Side-chain replacements in an antibody Fv modelled against ribosomal protein bS6

The target was bS6, a protein of the small ribosomal subunit, from the Patescibacteria group. The site lay mainly on β-strands bearing both hydrophobic and charged side chains, and extended into an adjoining loop. All structures and outcomes were computed, and none was tested by experiment.

Target sequence: MAKHGFYAKIKVTFMQYELVLVVKVGSDIAKASEAVKDLLEKTGYSIAVNEDWGKKKLAYPLKKQTEGHYLYFTIAGTVNPNLLHTKFKQDESILRMLVVRKEEEQNNNQIVK

Starting Fv: VH: EVKLLESGPGLVQPSQTLSLTCTVSGFSLKNSSASWVRQPPGKGLEWIAAIYLLGFTLYNSALKSRLSINRDTSKSQVFLKMNSLQTEDTAIYFCTRRYFYNNSDYWGPGTMVTVSS VL: DIQMTQSPPSLSASLGDKVTITCQASQDVYKYLAWYQQKPGKAPRQLIRYGSTLALGTPSRFSGSGSGRDFSFSISNVASEDIASYYCLQTNRGRTFGAGTKLEIK

Predicted starting complex, target first:
């Protein structure tokens, strides 16, 4: 039995994130997009927005590519998105993942169930 | 209360550059994307440009060569610049914002821009 | 670019009618389509997102359906406050509004 008989109850708070994936040009984008959505959902994220931003030039080459196909997501969940870096690093078609946590502002944020 | 307010020059001449400002309150630009949409008199809506949380930009492909969207998060302002104005650029220009968490959007009242000699 | 073909360009209805507006995309937009209402002299307001999900504050007499390339928007029991122009917006790749539908009451 754990000392003192319990763990402190941890408040689980959904966090919202903006996620951008840069995919190798010439990849099957529809398949890549579905694989990303599947991984996000299995990891415990809900997906609020998904957009295909198309091909864009890179500020500097990544894996010898000068362009990338940009996929955009807004996601929410309780999981630390840094875990996604490792999973996406295994996919050679993924050139880069960028993620930022949305800062919460009390008076102006709506809480969505 | 979320508010967006557009301001601009009103009347401009062809070939000049349009500069519009959207001043926002009630939310942080660090937490929301912002977009510009225009509407010529008596006509429909046309999406123009967006700027996202990380500073990525997206432009209407037909207008892209003439457009620049920028922001100053410390001043709660979003800017639109459009070069080489023509009379068909006459429109009401709206600033709009999408709240990422619930995909809601908010619109300003719009500002009229007339491009005329 | 994705083109949106919205029909009809105008509608005339009696109070209590059901009206339907359609949008067709030139390529697959999946479910990433919204419907907007714009009353005269006002900014647009989102009524429906993701093809069929009512936005906050949208009365239940408004509905949307469809996915892929073909979408419909309906108003049941049309009321005088529904006098407006209605627009679809695709958000799958860039953003493209339909040309709009003006609703008038007889």
């Amino acid at each position: 039995m754990a000392k003192h008989g319990f763990y402190a109850k941890i408040k689980v708070t959904f966090m919202q994130y903006e996620l951008v994936l840069v995919v190798k040009v010439g990849s099957d984008i529809a398949k890549a997009s579905e694989a990303v959505k599947d991984l996000l959902e299995k990891t415990g994220y809900s997906i609020a927005v998904n957009e295909d931003w198309g091909k864009k030039k890179l500020a500097y080459p990544l894996k010898k590519q000068t362009e990338g196909h940009y996929l955009y997501f807004t996601i929410a969940g309780t999981v630390n998105p840094n875990l996604l870096h490792t999973k996406f690093k295994q996919d050679e078609s993924i050139l880069r993942m960028l993620v930022v946590r949305k800062e919460e502002e009390q008076n102006n944020n709506q809480i969505v169930k | 209360e979320v508010k967006l307010l557009e301001s601009g020059p009103g009347l401009v001449q062809p070939s000049q550059t349009l500069s519009l400002t959207c001043t926002v309150s009630g939310f942080s630009l660090k937490n929301s994307s912002a977009s510009w949409v225009r509407q010529p008199p008596g006509k429909g809506l046309e999406w123009i440009a967006a700027i996202y949380l990380l500073g990525f930009t997206l432009y209407n492909s037909a207008l892209k060569s003439r457009l620049s969207i920028n922001r100053d998060t410390s001043k709660s302002q979003v800017f639109l610049k459009m070069n080489s104005l023509q009379t068909e650029d006459t429109a009401i220009y709206f600033c709009t914002r999408r709240y990422f968490y619930n995909n809601s959007d908010y619109w300003g009242p719009g500002t009229m821009v007339t491009v005329s000699s | 670019d994705i083109q949106m073909t919205q029909s009809p360009p105008s509608l005339s209805a009696s109070l209590g009618d059901k009206v339907t507006i359609t949008c067709q995309a030139s390529q697959d937009v999946y479910k990433y389509l919204a419907w907007y209402q714009q009353k005269p002299g006002k900014a647009p307001r989102q009524l429906i997102r993701y093809g069929s999900t009512l936005a906050l504050g949208t009365p239940s007499r408004f509905s949307g359906s469809g996915s892929g390339r073909d979408f419909s928007f309906s108003i049941s029991n049309v009321a005088s406050e529904d006098i407006a122009s209605y627009y679809c917006l695709q958000t799958n790749r860039g953003r493209t509004f339909g040309a709009g539908t003006k609703l008038e009451i007889k």

Binder residues are prefixed VH or VL and numbered sequentially along each chain; unprefixed residues belong to the target. Each variant was built on, and compared with, the working design, meaning the best so far. Initially this was the starting Fv, which could not be placed reliably on the target.

Variant 1. VH S28W and VH N31F in CDR-H1 were combined with VH Y52G in CDR-H2 and VH R97K in CDR-H3. The original residues had no assignable contacts. The variant ranked worse. Its placement remained uncertain, and no single replacement could be blamed.

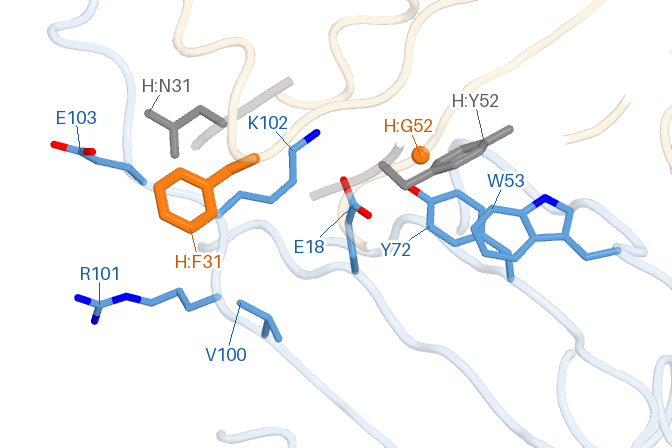
VH N31F and VH Y52G with target E18, W53, Y72 and V100 to E103; in close-ups, old side chains are gray, new ones orange and target residues blue. Each close-up shows one of several predicted models, with close polar atoms joined by dashes; only those that persist from model to model count as bonds in the text.

Variant 2. VL R93V exchanged a CDR-L3 arginine, whose partners were unknown, for a small hydrophobic residue. Computed binding went down. With no dependable model of the complex, the cause could not be traced.

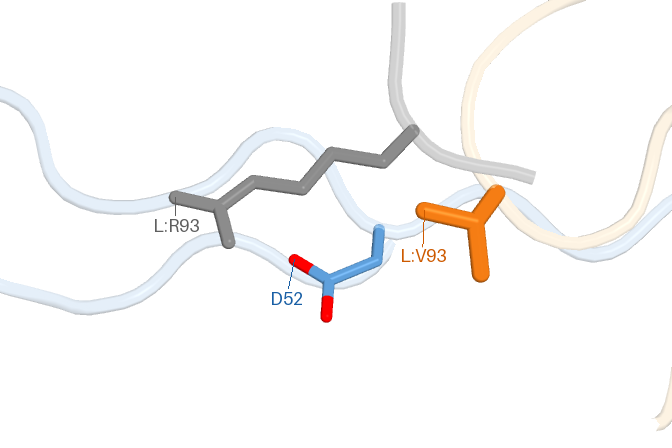
VL R93V with target D52.

Variant 3. VH F27L, VH Y52W, VH Y99H and VH N102T altered all three heavy-chain CDRs, at positions without established contacts. Together they were predicted to be deleterious. The binding mode stayed unresolved, as did each replacement's contribution.

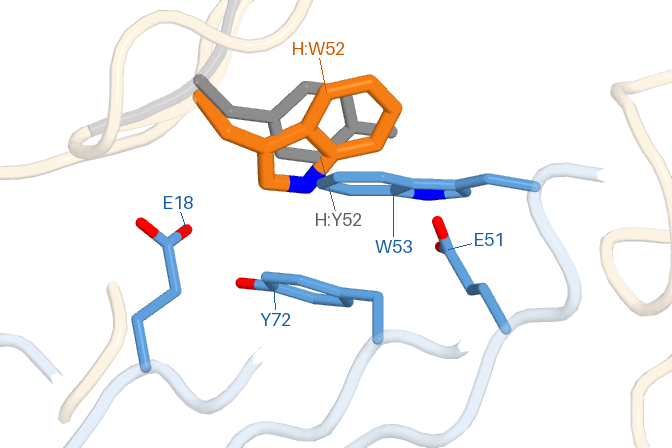
VH Y52W with target E18, E51, W53 and Y72.

Variant 4. VH Y52N substituted a short amide for the CDR-H2 tyrosine, whose contacts were undefined. Predicted affinity decreased, and again no trustworthy orientation emerged.

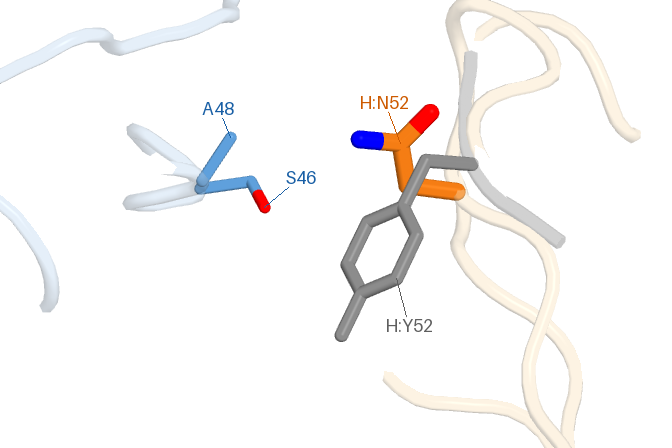
VH Y52N with target S46 and A48, the old binder superposed on the new pose.

Variant 5. VH R98E reversed a charge in CDR-H3, where the arginine had no identifiable partner. This ranked worse and left the placement uncertain. A preference for positive charge was possible, but no contacts were available to support it.

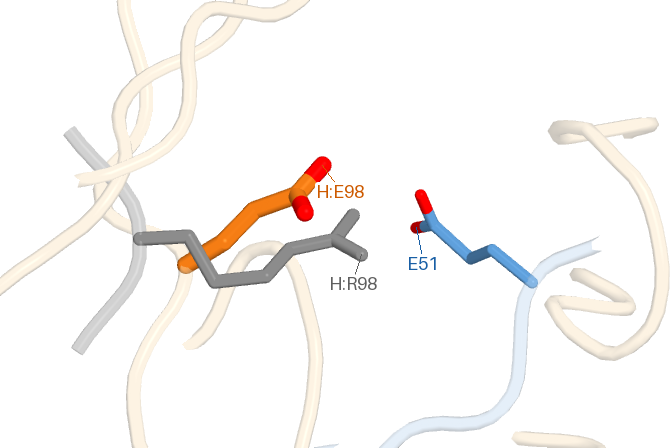
VH R98E with target E51.

Variant 6. VH Y52W was tested alone, enlarging the still unplaced aromatic ring and removing its hydroxyl. The replacement was predicted to be deleterious. The complex remained ill-defined, so a larger ring apparently did not substitute for tyrosine.

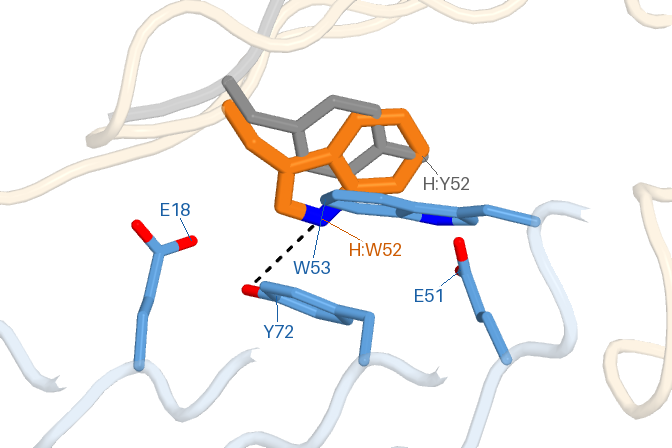
VH Y52W with target E18, E51, W53 and Y72.

Variant 7. VH Y99H alone put a smaller, more polar ring in CDR-H3, where the tyrosine's contacts were unknown. Computed binding went up, and this became the working design. The Fv now adopted a credible pose, yet the histidine made no persistent contact with the target. The benefit may have been indirect, perhaps through loop conformation.

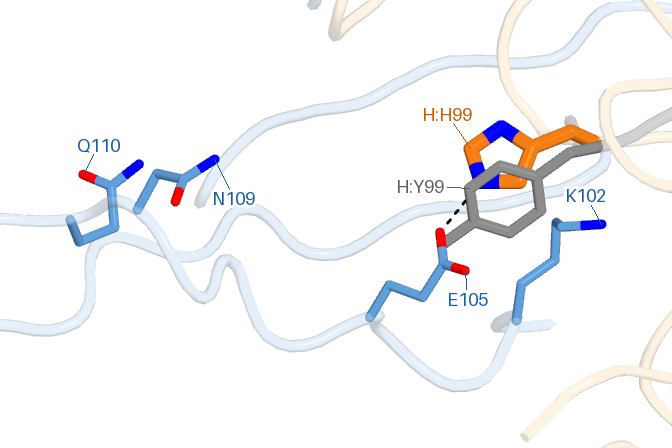
VH Y99H with target K102, E105, N109 and Q110.

Variant 8. VL Y30W enlarged a CDR-L1 residue that only grazed E34 and K37. The change was predicted to be neutral and was not kept. The tryptophan lay against K37, while the VH L53 backbone gained a hydrogen bond to E18 and VH L54 reached V20. These added contacts brought no clear advantage.

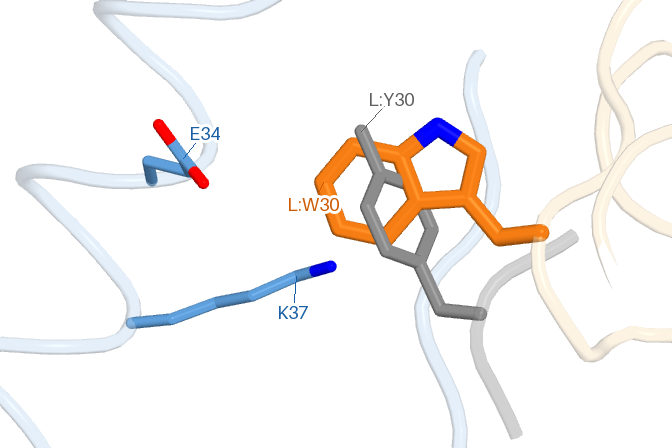
VL Y30W with target E34 and K37.

Variant 9. VH Y52N was revisited on the working design, in which the tyrosine hydrogen-bonded to E51 and rested against W53 and Y72. Predicted affinity decreased sharply, and the defined pose was lost. Asparagine can form hydrogen bonds, but probably lacked the reach and aromatic surface needed here.

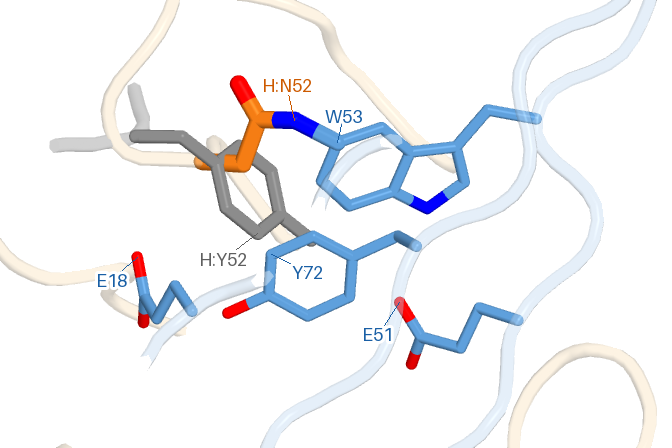
VH Y52N with target E18, E51, W53 and Y72.

Variant 10. VH Y52L put an aliphatic side chain in place of the same tyrosine, the partner of E51, W53 and Y72. The variant ranked far worse and could not be placed reliably. Taken with the asparagine and tryptophan results, this suggested that the position needed both a ring of the right size and a hydroxyl.

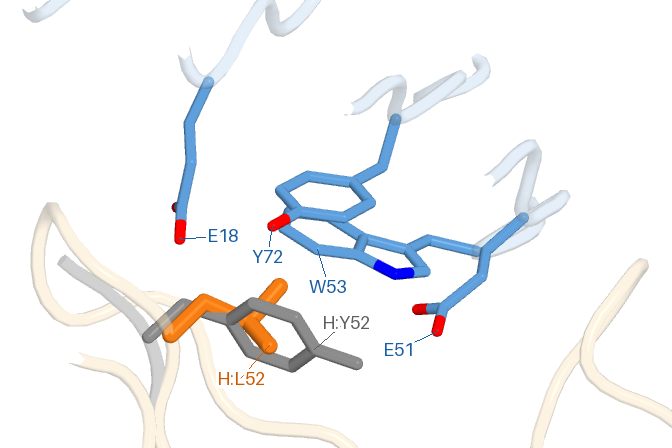
VH Y52L with target E18, E51, W53 and Y72, the variant superposed on the earlier design's pose.

Variant 11. VH L54F, VH L58M, VH Y106S and VL R93I were made together. VH L54 had contacted L98 and V100, VH L58 had leaned on W53, and VL R93 had formed a salt bridge with D52; VH Y106 had no lasting contact. Computed binding fell steeply, and the orientation became uncertain. Disturbed hydrophobic packing or the missing salt bridge could have contributed, but the effects were not separable.

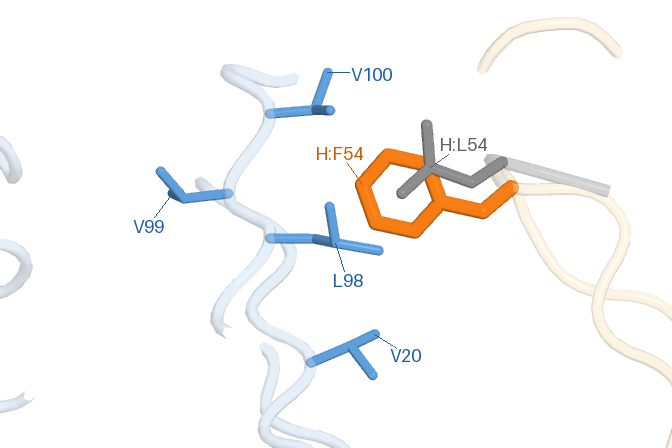
VH L54F with target V20, L98, V99 and V100.

Variant 12. VH Y106S alone shortened the CDR-H3 tyrosine that made no stable contact with the target. It ranked worse, and the pose was no longer dependable. Target contacts did not explain this; the ring may have supported the loop or the pairing of VH with VL.

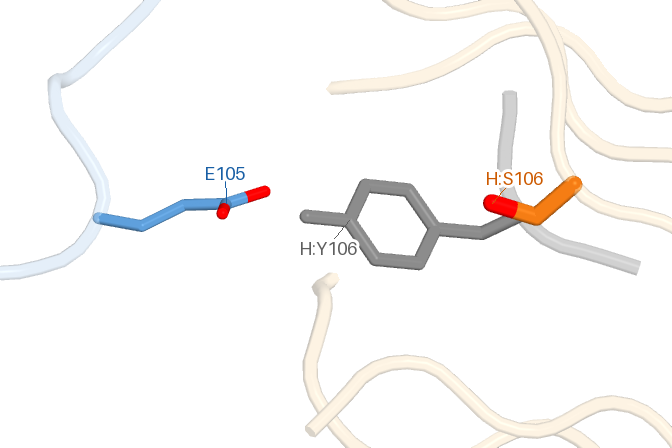
VH Y106S with target E105.

Variant 13. VH L54E, VH L58V, VH R98H and VH N102Y were combined. The leucines had covered L98, V100 and W53. VH R98 had paired with E51 while lying against V49 and Y72, and VH N102 had brushed A48 and V49. The set was predicted to be strongly deleterious, and no reliable binding mode survived. Placing a carboxylate on a hydrophobic patch and removing a salt bridge were plausible causes, though neither was isolated.

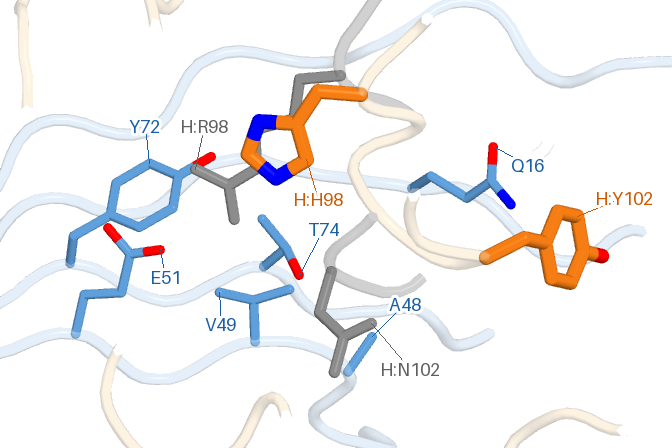
VH R98H and VH N102Y with target Q16, A48, V49, E51, Y72 and T74.

Variant 14. VL N92Y introduced a ring in CDR-L3, where the asparagine had only a backbone-to-backbone hydrogen bond with D52. Predicted affinity increased greatly, making this the working design. The tyrosine kept that bond and lay along N50, E51 and D52. Elsewhere, VL Y32 hydrogen-bonded to the N50 backbone and the VH L53 backbone to E18, while VH R97 lost a salt bridge with E105. The ring probably helped by covering more of the strand without disturbing the backbone pairing.

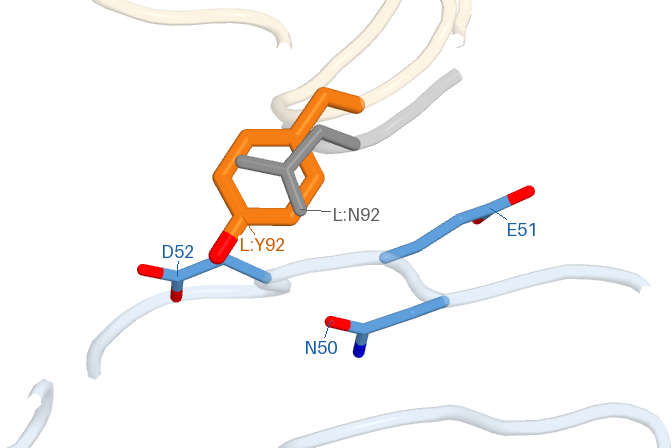
VL N92Y with target N50, E51 and D52.

Variant 15. VL Y92R exchanged the ring lying along N50 to D52 for a flexible, positive side chain. Computed binding went down. The arginine retained the backbone bond with D52 and added a hydrogen bond to N50, but lost the packing and formed no salt bridge. Surface coverage therefore seemed to matter more than charge, despite the acidic neighbours.

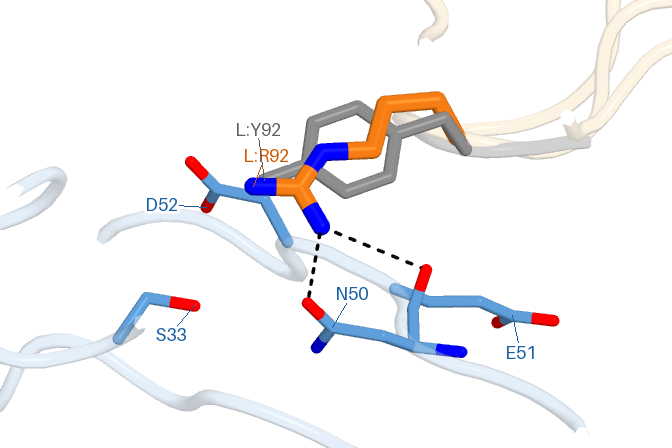
VL Y92R with target S33, N50, E51 and D52.

Variant 16. VH N31S and VH S32D in CDR-H1 accompanied VH F100D and VH Y101F in CDR-H3. VH N31 had touched E103 and hydrogen-bonded to its backbone, whereas VH S32 had no regular partner. VH F100 had contacted Q16, A48, T74, I75 and K102, its backbone bonding to T74; VH Y101 had touched only A48. The variant ranked better and became the working design. VH F101 took over most of the former phenylalanine's surface, contacting Q16, A48, T74, I75 and A76. VH D100 lay against V49 and T74 and hydrogen-bonded to the latter. K102 gained a salt bridge with VH D32 and a hydrogen bond with the VH S31 backbone. VH S28 and the VH K30 backbone bonded to E103, and VL Y50 met V49, although VH L53 stopped packing against E18. The gain may have come from adding polar contacts while preserving aromatic cover, but no replacement could be credited alone.

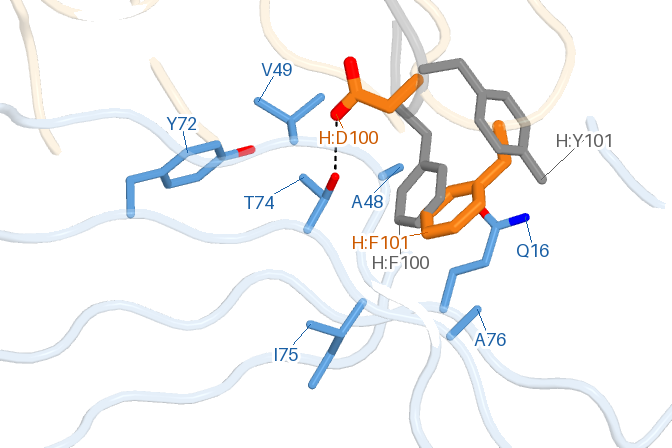
VH F100D and VH Y101F with target Q16, A48, V49, Y72, T74, I75 and A76.

Variant 17. VH D100T removed the charge from the residue that touched V49 and hydrogen-bonded to T74. Predicted affinity was essentially unchanged, so the aspartate was retained. The threonine kept only the packing against T74. Meanwhile VH S28 settled against E103, and hydrogen bonds appeared from VH R98 to Y72 and from VH H99 to E105. Either these compensated or the aspartate's bond contributed little.

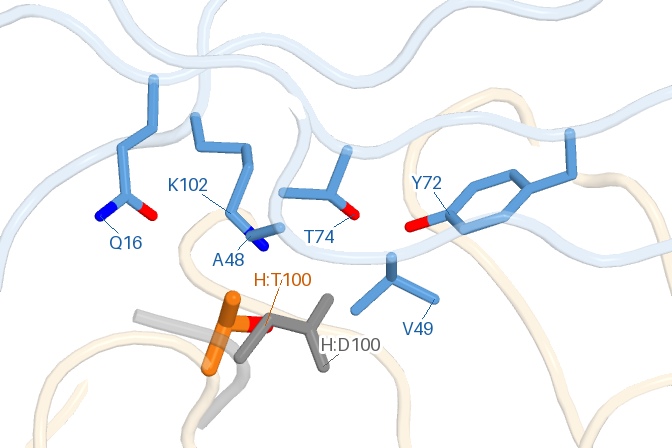
VH D100T with target Q16, A48, V49, Y72, T74 and K102.

Variant 16 was the best design overall. It carried VH N31S, VH S32D, VH Y99H, VH F100D, VH Y101F and VL N92Y, ranked far better than the starting Fv, and had a confidently predicted interface.

Final Fv: VH: EVKLLESGPGLVQPSQTLSLTCTVSGFSLKSDSASWVRQPPGKGLEWIAAIYLLGFTLYNSALKSRLSINRDTSKSQVFLKMNSLQTEDTAIYFCTRRHDFNNSDYWGPGTMVTVSS VL: DIQMTQSPPSLSASLGDKVTITCQASQDVYKYLAWYQQKPGKAPRQLIRYGSTLALGTPSRFSGSGSGRDFSFSISNVASEDIASYYCLQTYRGRTFGAGTKLEIK

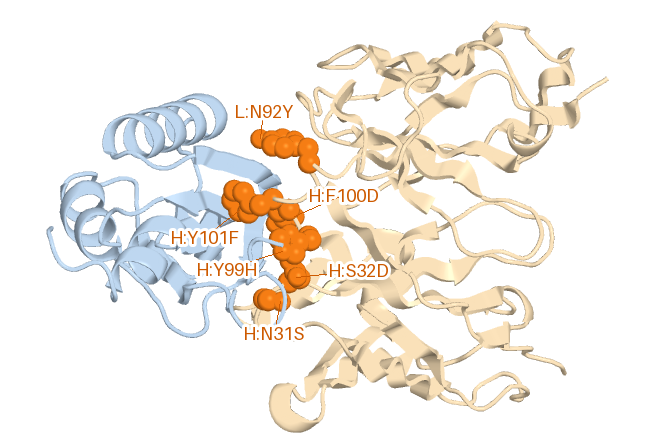
The final complex, with the target pale blue, the binder pale orange and side chains that differ from the start as orange spheres.

Overall, the predictions favored tyrosine at VH 52, bonding to E51 beside W53 and Y72, and at VL 92, covering N50 to D52. Histidine was preferred to tyrosine at VH 99, although it made no steady contact. In the final model, VH L54, VH F56 and VH L58 covered the hydrophobic patch of V20, W53, Y70, L98 and V100, while VH F101 covered A48 and T74 to A76. Charges were complementary, with VH R98 and VL R95 facing E51, VL R93 facing D52, and VH D32 facing K102. Backbone hydrogen bonds to E18, D52, K56, K102 and E103 supplemented these contacts; most were not tested individually. VL 30 accepted either tyrosine or tryptophan, and VH 100 either aspartate or threonine. The predictions argued against replacing VH Y52, removing the rings of VL Y92 or VH Y106, or giving up the arginines at VH 98 and VL 93.